Student: The target is a DUF559 domain-containing protein from Pseudomonadota.

Target sequence: MSGADGRGWTPRALIARARGLRGAGTDAEARLWAALRRDALGARFRRQHPVPPYVVDFACVEALVIVEVDGGQHGGARDARRDAALSAAGWLVLRYWNNDVLGNLEGVLEDISRHLRERLGRDFR

Starting nanobody: QLQLVESGGGLVQAGGSMRLSCAASRNIYLYGGGWHRQAPGKQRELVAKISYSLKTYADSVKGRFTISRDNTKNTVYLQMNSLKVEDTAVYYCAARLYDEGEIYWGQGTQVTVSS

A model of the two together, with the target as the first chain:
């Protein structure tokens, strides 16, 4: 076991606080939406967007990018099947833990931006 | 219990490339995966982590190492390019459920970069 237990991982105190706030998933979704709205990453996202038979947390239709925010109790095999179906339909599904959104929003936004640039063919050096 | 088995280590010349693999004994979709390394006489340090879509790297390896995951094979990979002598270490695969559970470790695989 390294002396860096939890090093490079979301701090446990932040995780506990987010969970204790009741509805941590909605907090993470709201935090990410505030950063995505109004084309802040150079592409338009829609919140709670239908991609039948599913409704996804965020979608950029132009890039065919879906962004999902997940709190560990939600997922499992159902999320895996859902993501596979969306991928088969041509969507890139990016999934982030609530804790990563709350504790490392900058990293999440950088990852989303990289994928948007790749999908839209834009080079922002 | 989750078991992790590393492979792909060995001897390589400086400037060379090597790919490490970490096979998990069961589906790791809900796990954060990572690679750590420990050089002789030093503490184990994080090299790369993948948590769903999010990838992070130690500054010392950015641009040279790439972490990836194949959920259909329950396997996490570390592609190491432009290797340096200072990359010499035992590399350990790690996984943690929802980034808050117990950390599971592999047995380690030796990477030796010769000048």
């Amino acid at each position: 076991m390294s002396g860096a237990d939890g090093r490079g991982w979301t701090p446990r105190a932040l995780i506990a606080r987010a969970r204790g706030l009741r509805g941590a998933g909605t907090d993470a979704e709201a935090r990410l939406w505030a950063a995505l709205r109004r084309d802040a990453l150079g592409a338009r996202f829609r919140r709670q967007h239908p991609v039948p038979p599913y409704v996804v947390d965020f979608a950029c239709v132009e890039a065919l990018v879906i962004v999902e925010v997940d709190g560990g109790q939600h997922g499992g095999a159902r999320d895996a099947r859902r993501d596979a179906a969306l991928s088969a339909a041509g969507w890139l599904v990016l999934r982030y833990w609530n804790n990563d959104v709350l504790g490392n929003l900058e990293g999440v936004l950088e990852d989303i931006s990289r994928h948007l640039r790749e999908r839209l063919g834009r080079d922002f050096r | 219990q989750l078991q992790l088995v590393e492979s792909g280590g060995g001897l390589v010349q400086a400037g060379g490339s090597m790919r490490l693999s970490c096979a998990a004994s069961r589906n790791i979709y809900l796990y954060g995966g990572g690679w750590h390394r420990q050089a002789p006489g030093k503490q184990r340090e994080l090299v790369a982590k993948i948590s769903y879509s999010l990838k992070t790297y130690a500054d010392s390896v950015k641009g040279r190492f790439t972490i990836s995951r194949d959920n259909t094979k329950n396997t996490v990979y570390l592609q190491m390019n432009s290797l340096k002598v200072e990359d010499t270490a035992v590399y350990y695969c790690a996984a943690r459920l929802y980034d808050e559970g117990e950390i599971y470790w592999g047995q380690g695989t030796q990477v030796t970069v010769s000048s």

Tutor: All structures and binding effects here are computed predictions, not experimental measurements.

Student: Numbering sequentially along each chain, what does the binder edit D to G at position 99, in CDR3, do?

Tutor: It is predicted to be harmless, with no gain, so the start remains the template, the best design so far. A negative charge goes, but neither design settles reliably on the target, so there are no contacts to compare.

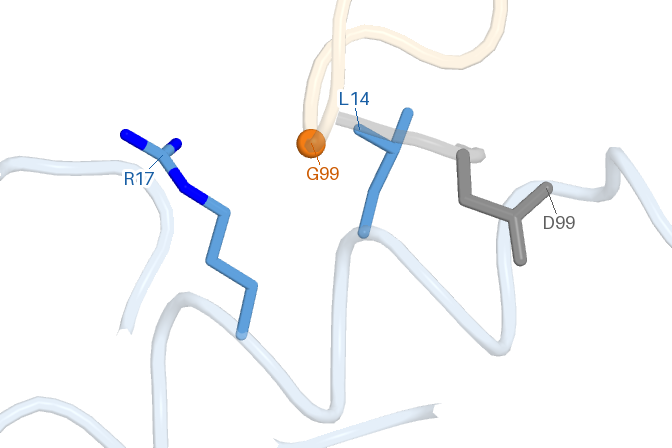
D to G at position 99, with the old side chain gray, the new orange, and target L14 and R17 blue. Dashes in these pictures mark polar contacts in a single prediction; the description keeps to bonds found in a majority of the models.

Student: What about S to W at position 53, in CDR2?

Tutor: That variant comes out behind in the prediction. A small hydroxyl side chain becomes a bulky ring system, but the binder's placement is too uncertain to identify a clash.

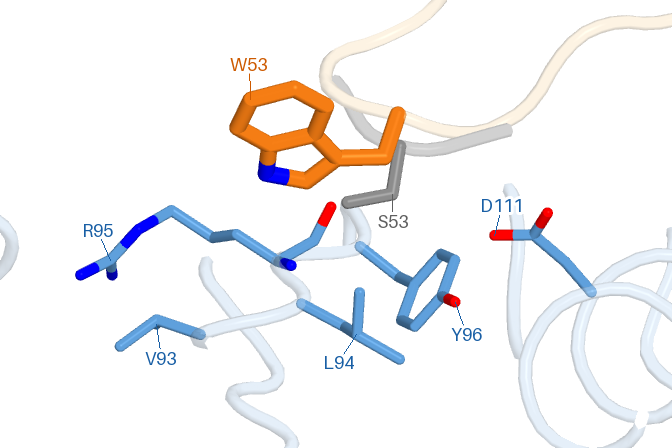
S to W at position 53, with target V93, L94, R95, Y96 and D111.

Student: And G to E at position 101, in CDR3?

Tutor: It comes out about level, and the template stays. Glutamate adds charge and restricts the backbone more than glycine, yet the complex remains poorly defined.

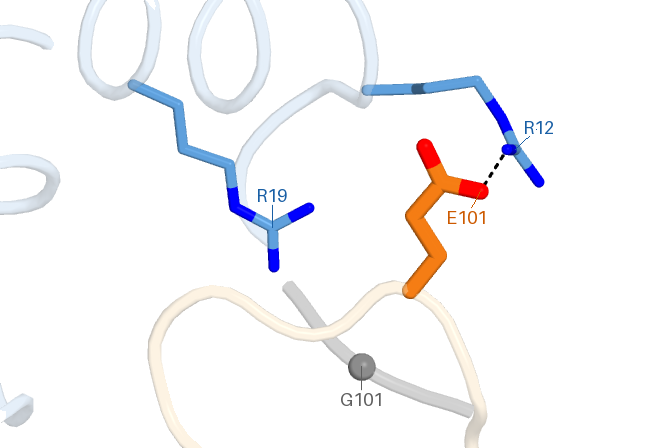
G to E at position 101, with target R12 and R19.

Student: How does L to M at position 54, in CDR2, fare?

Tutor: The edit is predicted to be harmful. Both residues are hydrophobic, so leucine's branched, less flexible shape may matter, though neither model offers dependable contacts to support that.

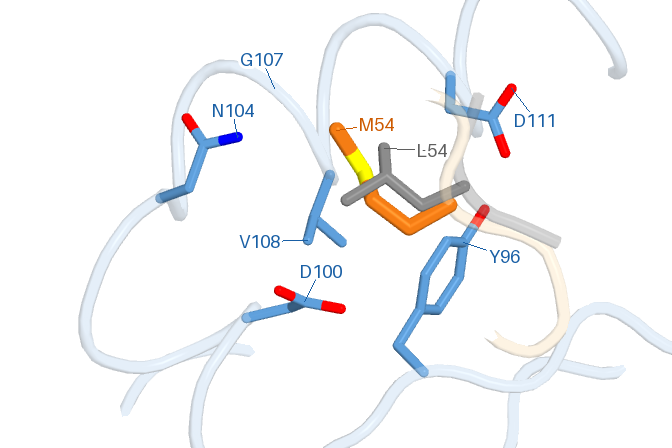
L to M at position 54, with target Y96, D100, V108 and D111.

Student: What if S to D at position 53 comes with L to T at position 54?

Tutor: The pair comes out behind in the prediction. CDR2 gains a charge and loses hydrophobic surface, but without a trustworthy structure or either edit alone, the cause stays open.

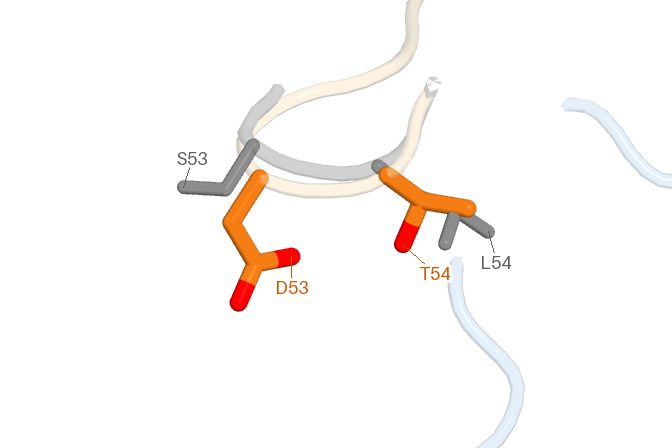
S to D at position 53 and L to T at position 54, with no target residue close enough to draw.

Student: And S to I at position 53 by itself?

Tutor: This is predicted to be harmful too. Like tryptophan, isoleucine adds bulk and removes the hydroxyl. Either change could matter, but the placement is still unresolved.

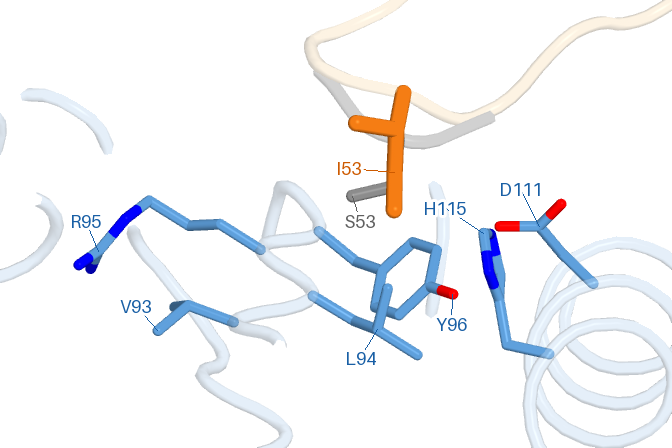
S to I at position 53, with target L94, R95, Y96 and D111.

Student: What about S to L at position 51 with S to G at position 53?

Tutor: In the prediction, this variant falls behind. CDR2 loses two hydroxyls that could form hydrogen bonds, though no reliable contacts show which edit is responsible.

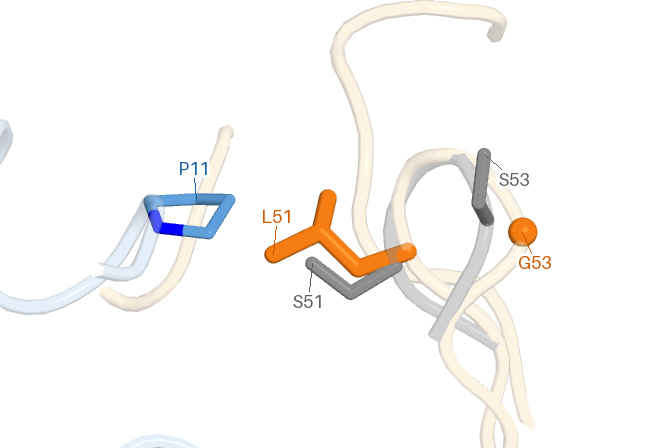
S to L at position 51 and S to G at position 53, with target P11.

Student: How about Y to G at position 52 with D to G at position 99?

Tutor: Together they are predicted to be harmful. The edit at 99 is neutral alone, so suspicion falls on losing the aromatic ring in CDR2. Neither design is placed well enough to confirm that.

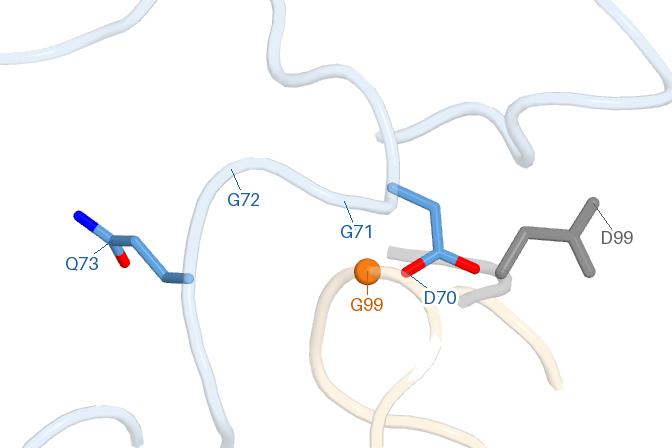
D to G at position 99, with target D70, G71, G72 and Q73.

Student: What does G to D at position 101 do?

Tutor: It comes out ahead in the prediction and becomes the template. The binder now has a credible placement, but its D101 makes no lasting contact with the target, so contacts don't explain the gain. Since glutamate is neutral here, charge alone seems insufficient, and the shorter aspartate may favor a useful CDR3 shape.

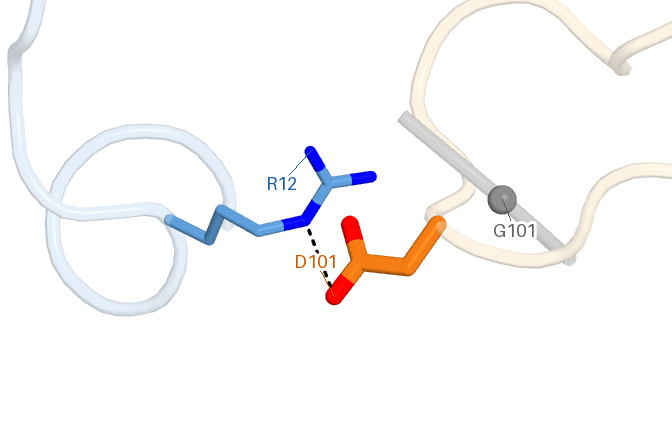
G to D at position 101, with target R12.

Student: On that template, what about D to G at position 99?

Tutor: The prediction is about even, so the edit is not kept. Binder D99 rests against target Q73 and hydrogen bonds to it. With glycine, the binder shifts and the backbone at 99 bonds to target R17 instead, perhaps a fair exchange.

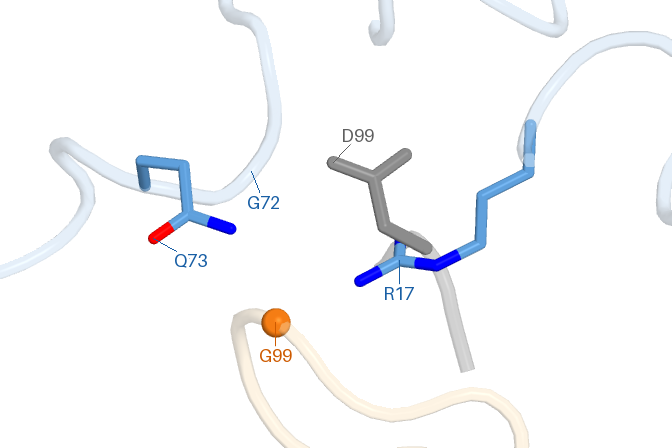
D to G at position 99, with target R17, G72 and Q73.

Student: And G to A at position 32, in CDR1, together with D to G at position 99?

Tutor: The combination is predicted to be helpful, and both edits join the template. Binder G32 has no stable partner, whereas A32 lies against target W9, a ring well suited to a methyl group. Position 99 lets go of target Q73.

As the binder moves, its framework H36 also reaches W9, and its Y31 meets target W97 through packing and a backbone hydrogen bond, while its Y29 leaves target G76. Alanine is the likelier contributor because the edit at 99 is neutral alone, but the two may cooperate.

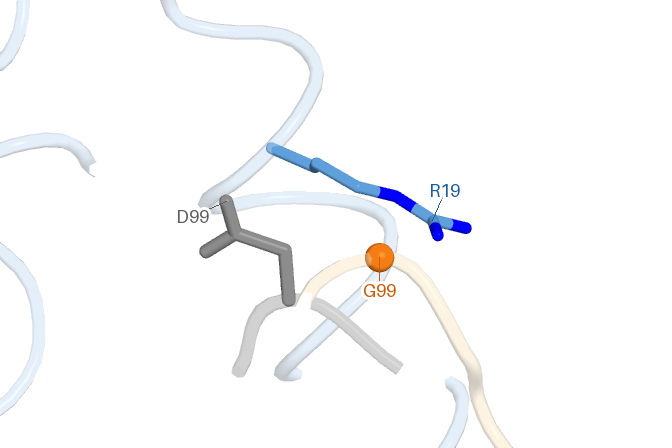
D to G at position 99, with target R19.

Student: What happens with G to M at position 33, also in CDR1?

Tutor: It comes out behind in the prediction. Binder G33 only grazes target W9, and methionine finds no consistent contact. Binder Y31 loses target W97, and binder K49 loses its hydrogen bond to the backbone of target G8, although binder Y29 picks up target G76 and R95. The long side chain may unsettle its neighbors.

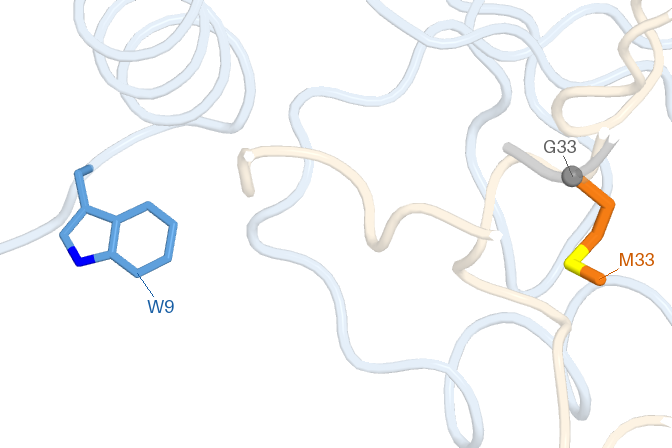
G to M at position 33, with target W9.

Student: How about Y to H at position 52 with R to N at position 96, in CDR3?

Tutor: They are predicted to be harmless, and the template is unchanged. Histidine, also a polar aromatic, keeps tyrosine's hydrogen bond to target D70 and its packing against target D70, R95, Y96 and W97. The shorter asparagine loses arginine's contact with target W9.

The binder shifts, parting its Y31 from target W97 and its A32 from W9. Its Y29 gains target G76, D79 and R95, which may compensate.

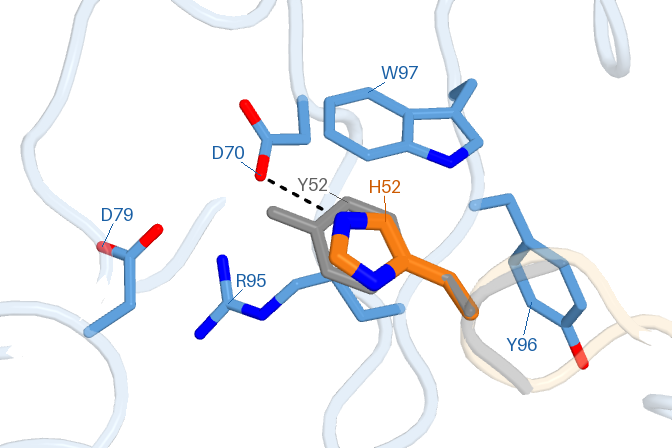
Y to H at position 52, with target D70, R95, Y96 and W97.

Student: What does S to W at position 53 do on the current template?

Tutor: That variant comes out far behind in the prediction. Binder S53 nestles against target L94 and Y96, and both its backbone and its hydroxyl hydrogen bond to the backbone of target R95. With tryptophan, the binder has no reliable placement. Such a close approach to a target strand probably leaves little room for a large ring, and the hydroxyl is gone too.

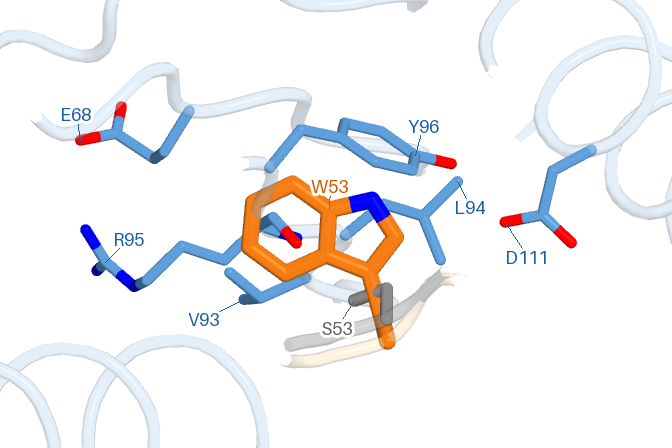
S to W at position 53, overlaid on the template's pose, with target L94, R95 and Y96.

Student: And I to Y at position 103, in CDR3?

Tutor: It finishes roughly level in the prediction, so isoleucine stays. Binder I103 touches target W9, while tyrosine holds no steady contact. The binder shifts, its H36 leaving W9 and its Y31 leaving target W97. The contacts don't explain why these losses cost so little.

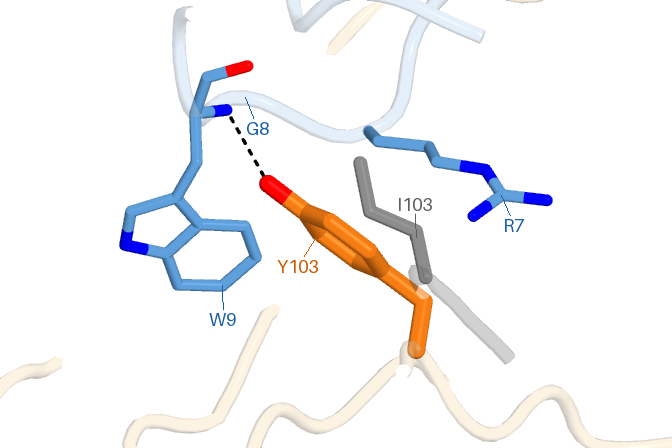
I to Y at position 103, with target R7, G8 and W9.

Student: What about Y to F at position 98, in the same loop?

Tutor: The edit is predicted to be harmless, but is not carried forward. Binder Y98 lies against target G71, G72 and W97 and hydrogen bonds to both glycine backbones. Phenylalanine loses those bonds but still packs against G72 and W97, while a shift takes binder Y31 off W97. The hydroxyl therefore looks dispensable.

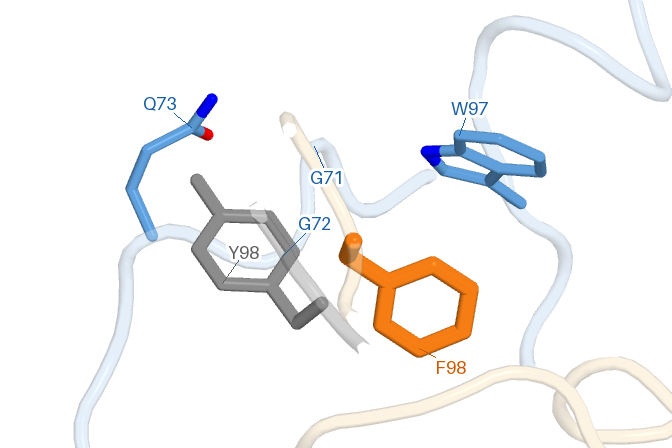
Y to F at position 98, with target G71, G72, Q73 and W97.

Student: How does L to D at position 30, in CDR1, fare?

Tutor: It comes out far ahead in the prediction and becomes the template. Binder L30 only brushes target W97, and D30 has no persistent target contact, so the benefit appears indirect. The binder repositions, bringing its Y29 onto target G76 and A80 and its A32 onto W97. Its Y31 gives up W97, and its Y98 no longer packs against target G72.

Aspartate may suit a water-exposed position better than leucine, or it may reshape CDR1.

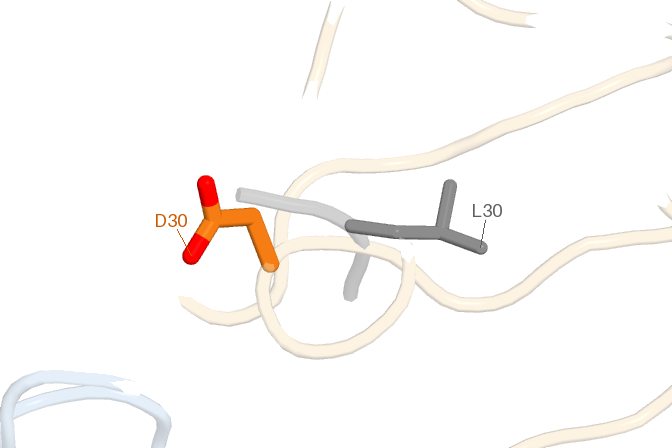
L to D at position 30, with no target residue close enough to draw.

Student: And S to Y at position 51?

Tutor: This is predicted to be very harmful, so serine stays. Binder S51 hydrogen bonds to target D100, whereas the tyrosine variant cannot be placed with confidence. Tyrosine also has a hydroxyl, but carries it much farther out, on a ring that probably does not fit.

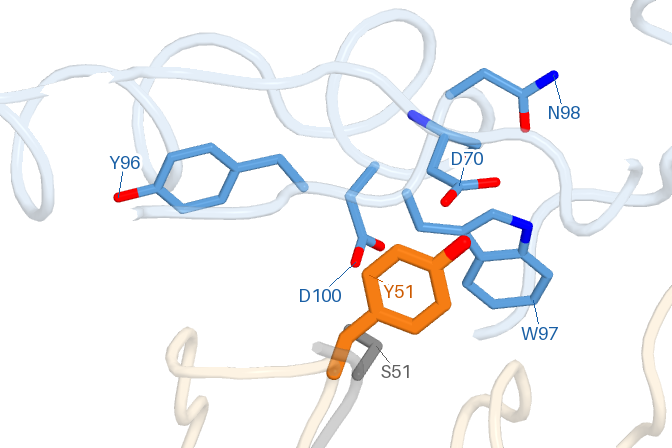
S to Y at position 51, overlaid on the template's pose, with target Y96, W97, N98 and D100.

Student: Which design is best overall?

Tutor: The one combining L to D at position 30, G to A at position 32, D to G at position 99 and G to D at position 101. It comes out far ahead of the start in the prediction, with moderate confidence in its modelled interface.

Its sequence is: QLQLVESGGGLVQAGGSMRLSCAASRNIYDYAGGWHRQAPGKQRELVAKISYSLKTYADSVKGRFTISRDNTKNTVYLQMNSLKVEDTAVYYCAARLYGEDEIYWGQGTQVTVSS

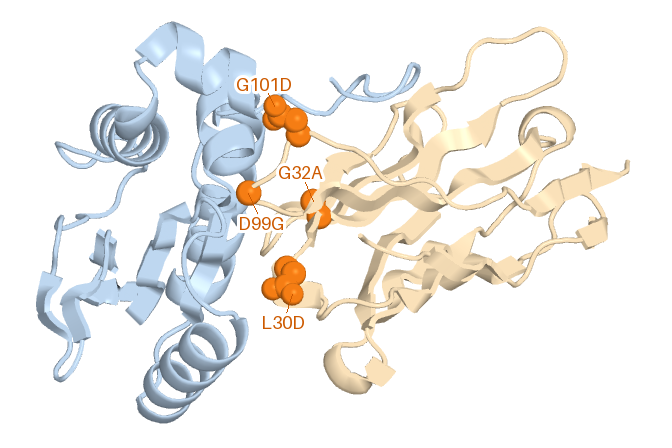
The whole final complex, with the target pale blue, the binder pale orange and side chains that differ from the start as orange spheres.

Student: So what does this target want from a binder?

Tutor: The predictions favor a CDR2 that fits closely along the target strand from L94 to W97. That means small serines at binder positions 51 and 53, bonding to target D100 and the backbone of target R95 respectively. Between them belongs a polar aromatic at 52, reaching target D70. Binder L54 supplies hydrophobic packing against target Y96 and V108, and binder K49 forms a salt bridge with target D100.

They also favor covering the target's W9 and W97. Binder A32 and R96 touch both, binder H36, K49 and I103 add to W9, and an aromatic ring at binder position 98 meets W97. In the framework, binder R44 pairs with target D5, and binder Q43 bonds to target R7.

Aspartate is favored at binder positions 30 and 101. The first appears to act indirectly, while the second joins binder G99 in hydrogen bonding to target R12 in the final model.

The predictions argue against bulky side chains at binder positions 33, 51 and 53, against methionine at 54, and probably against removing the ring at 52.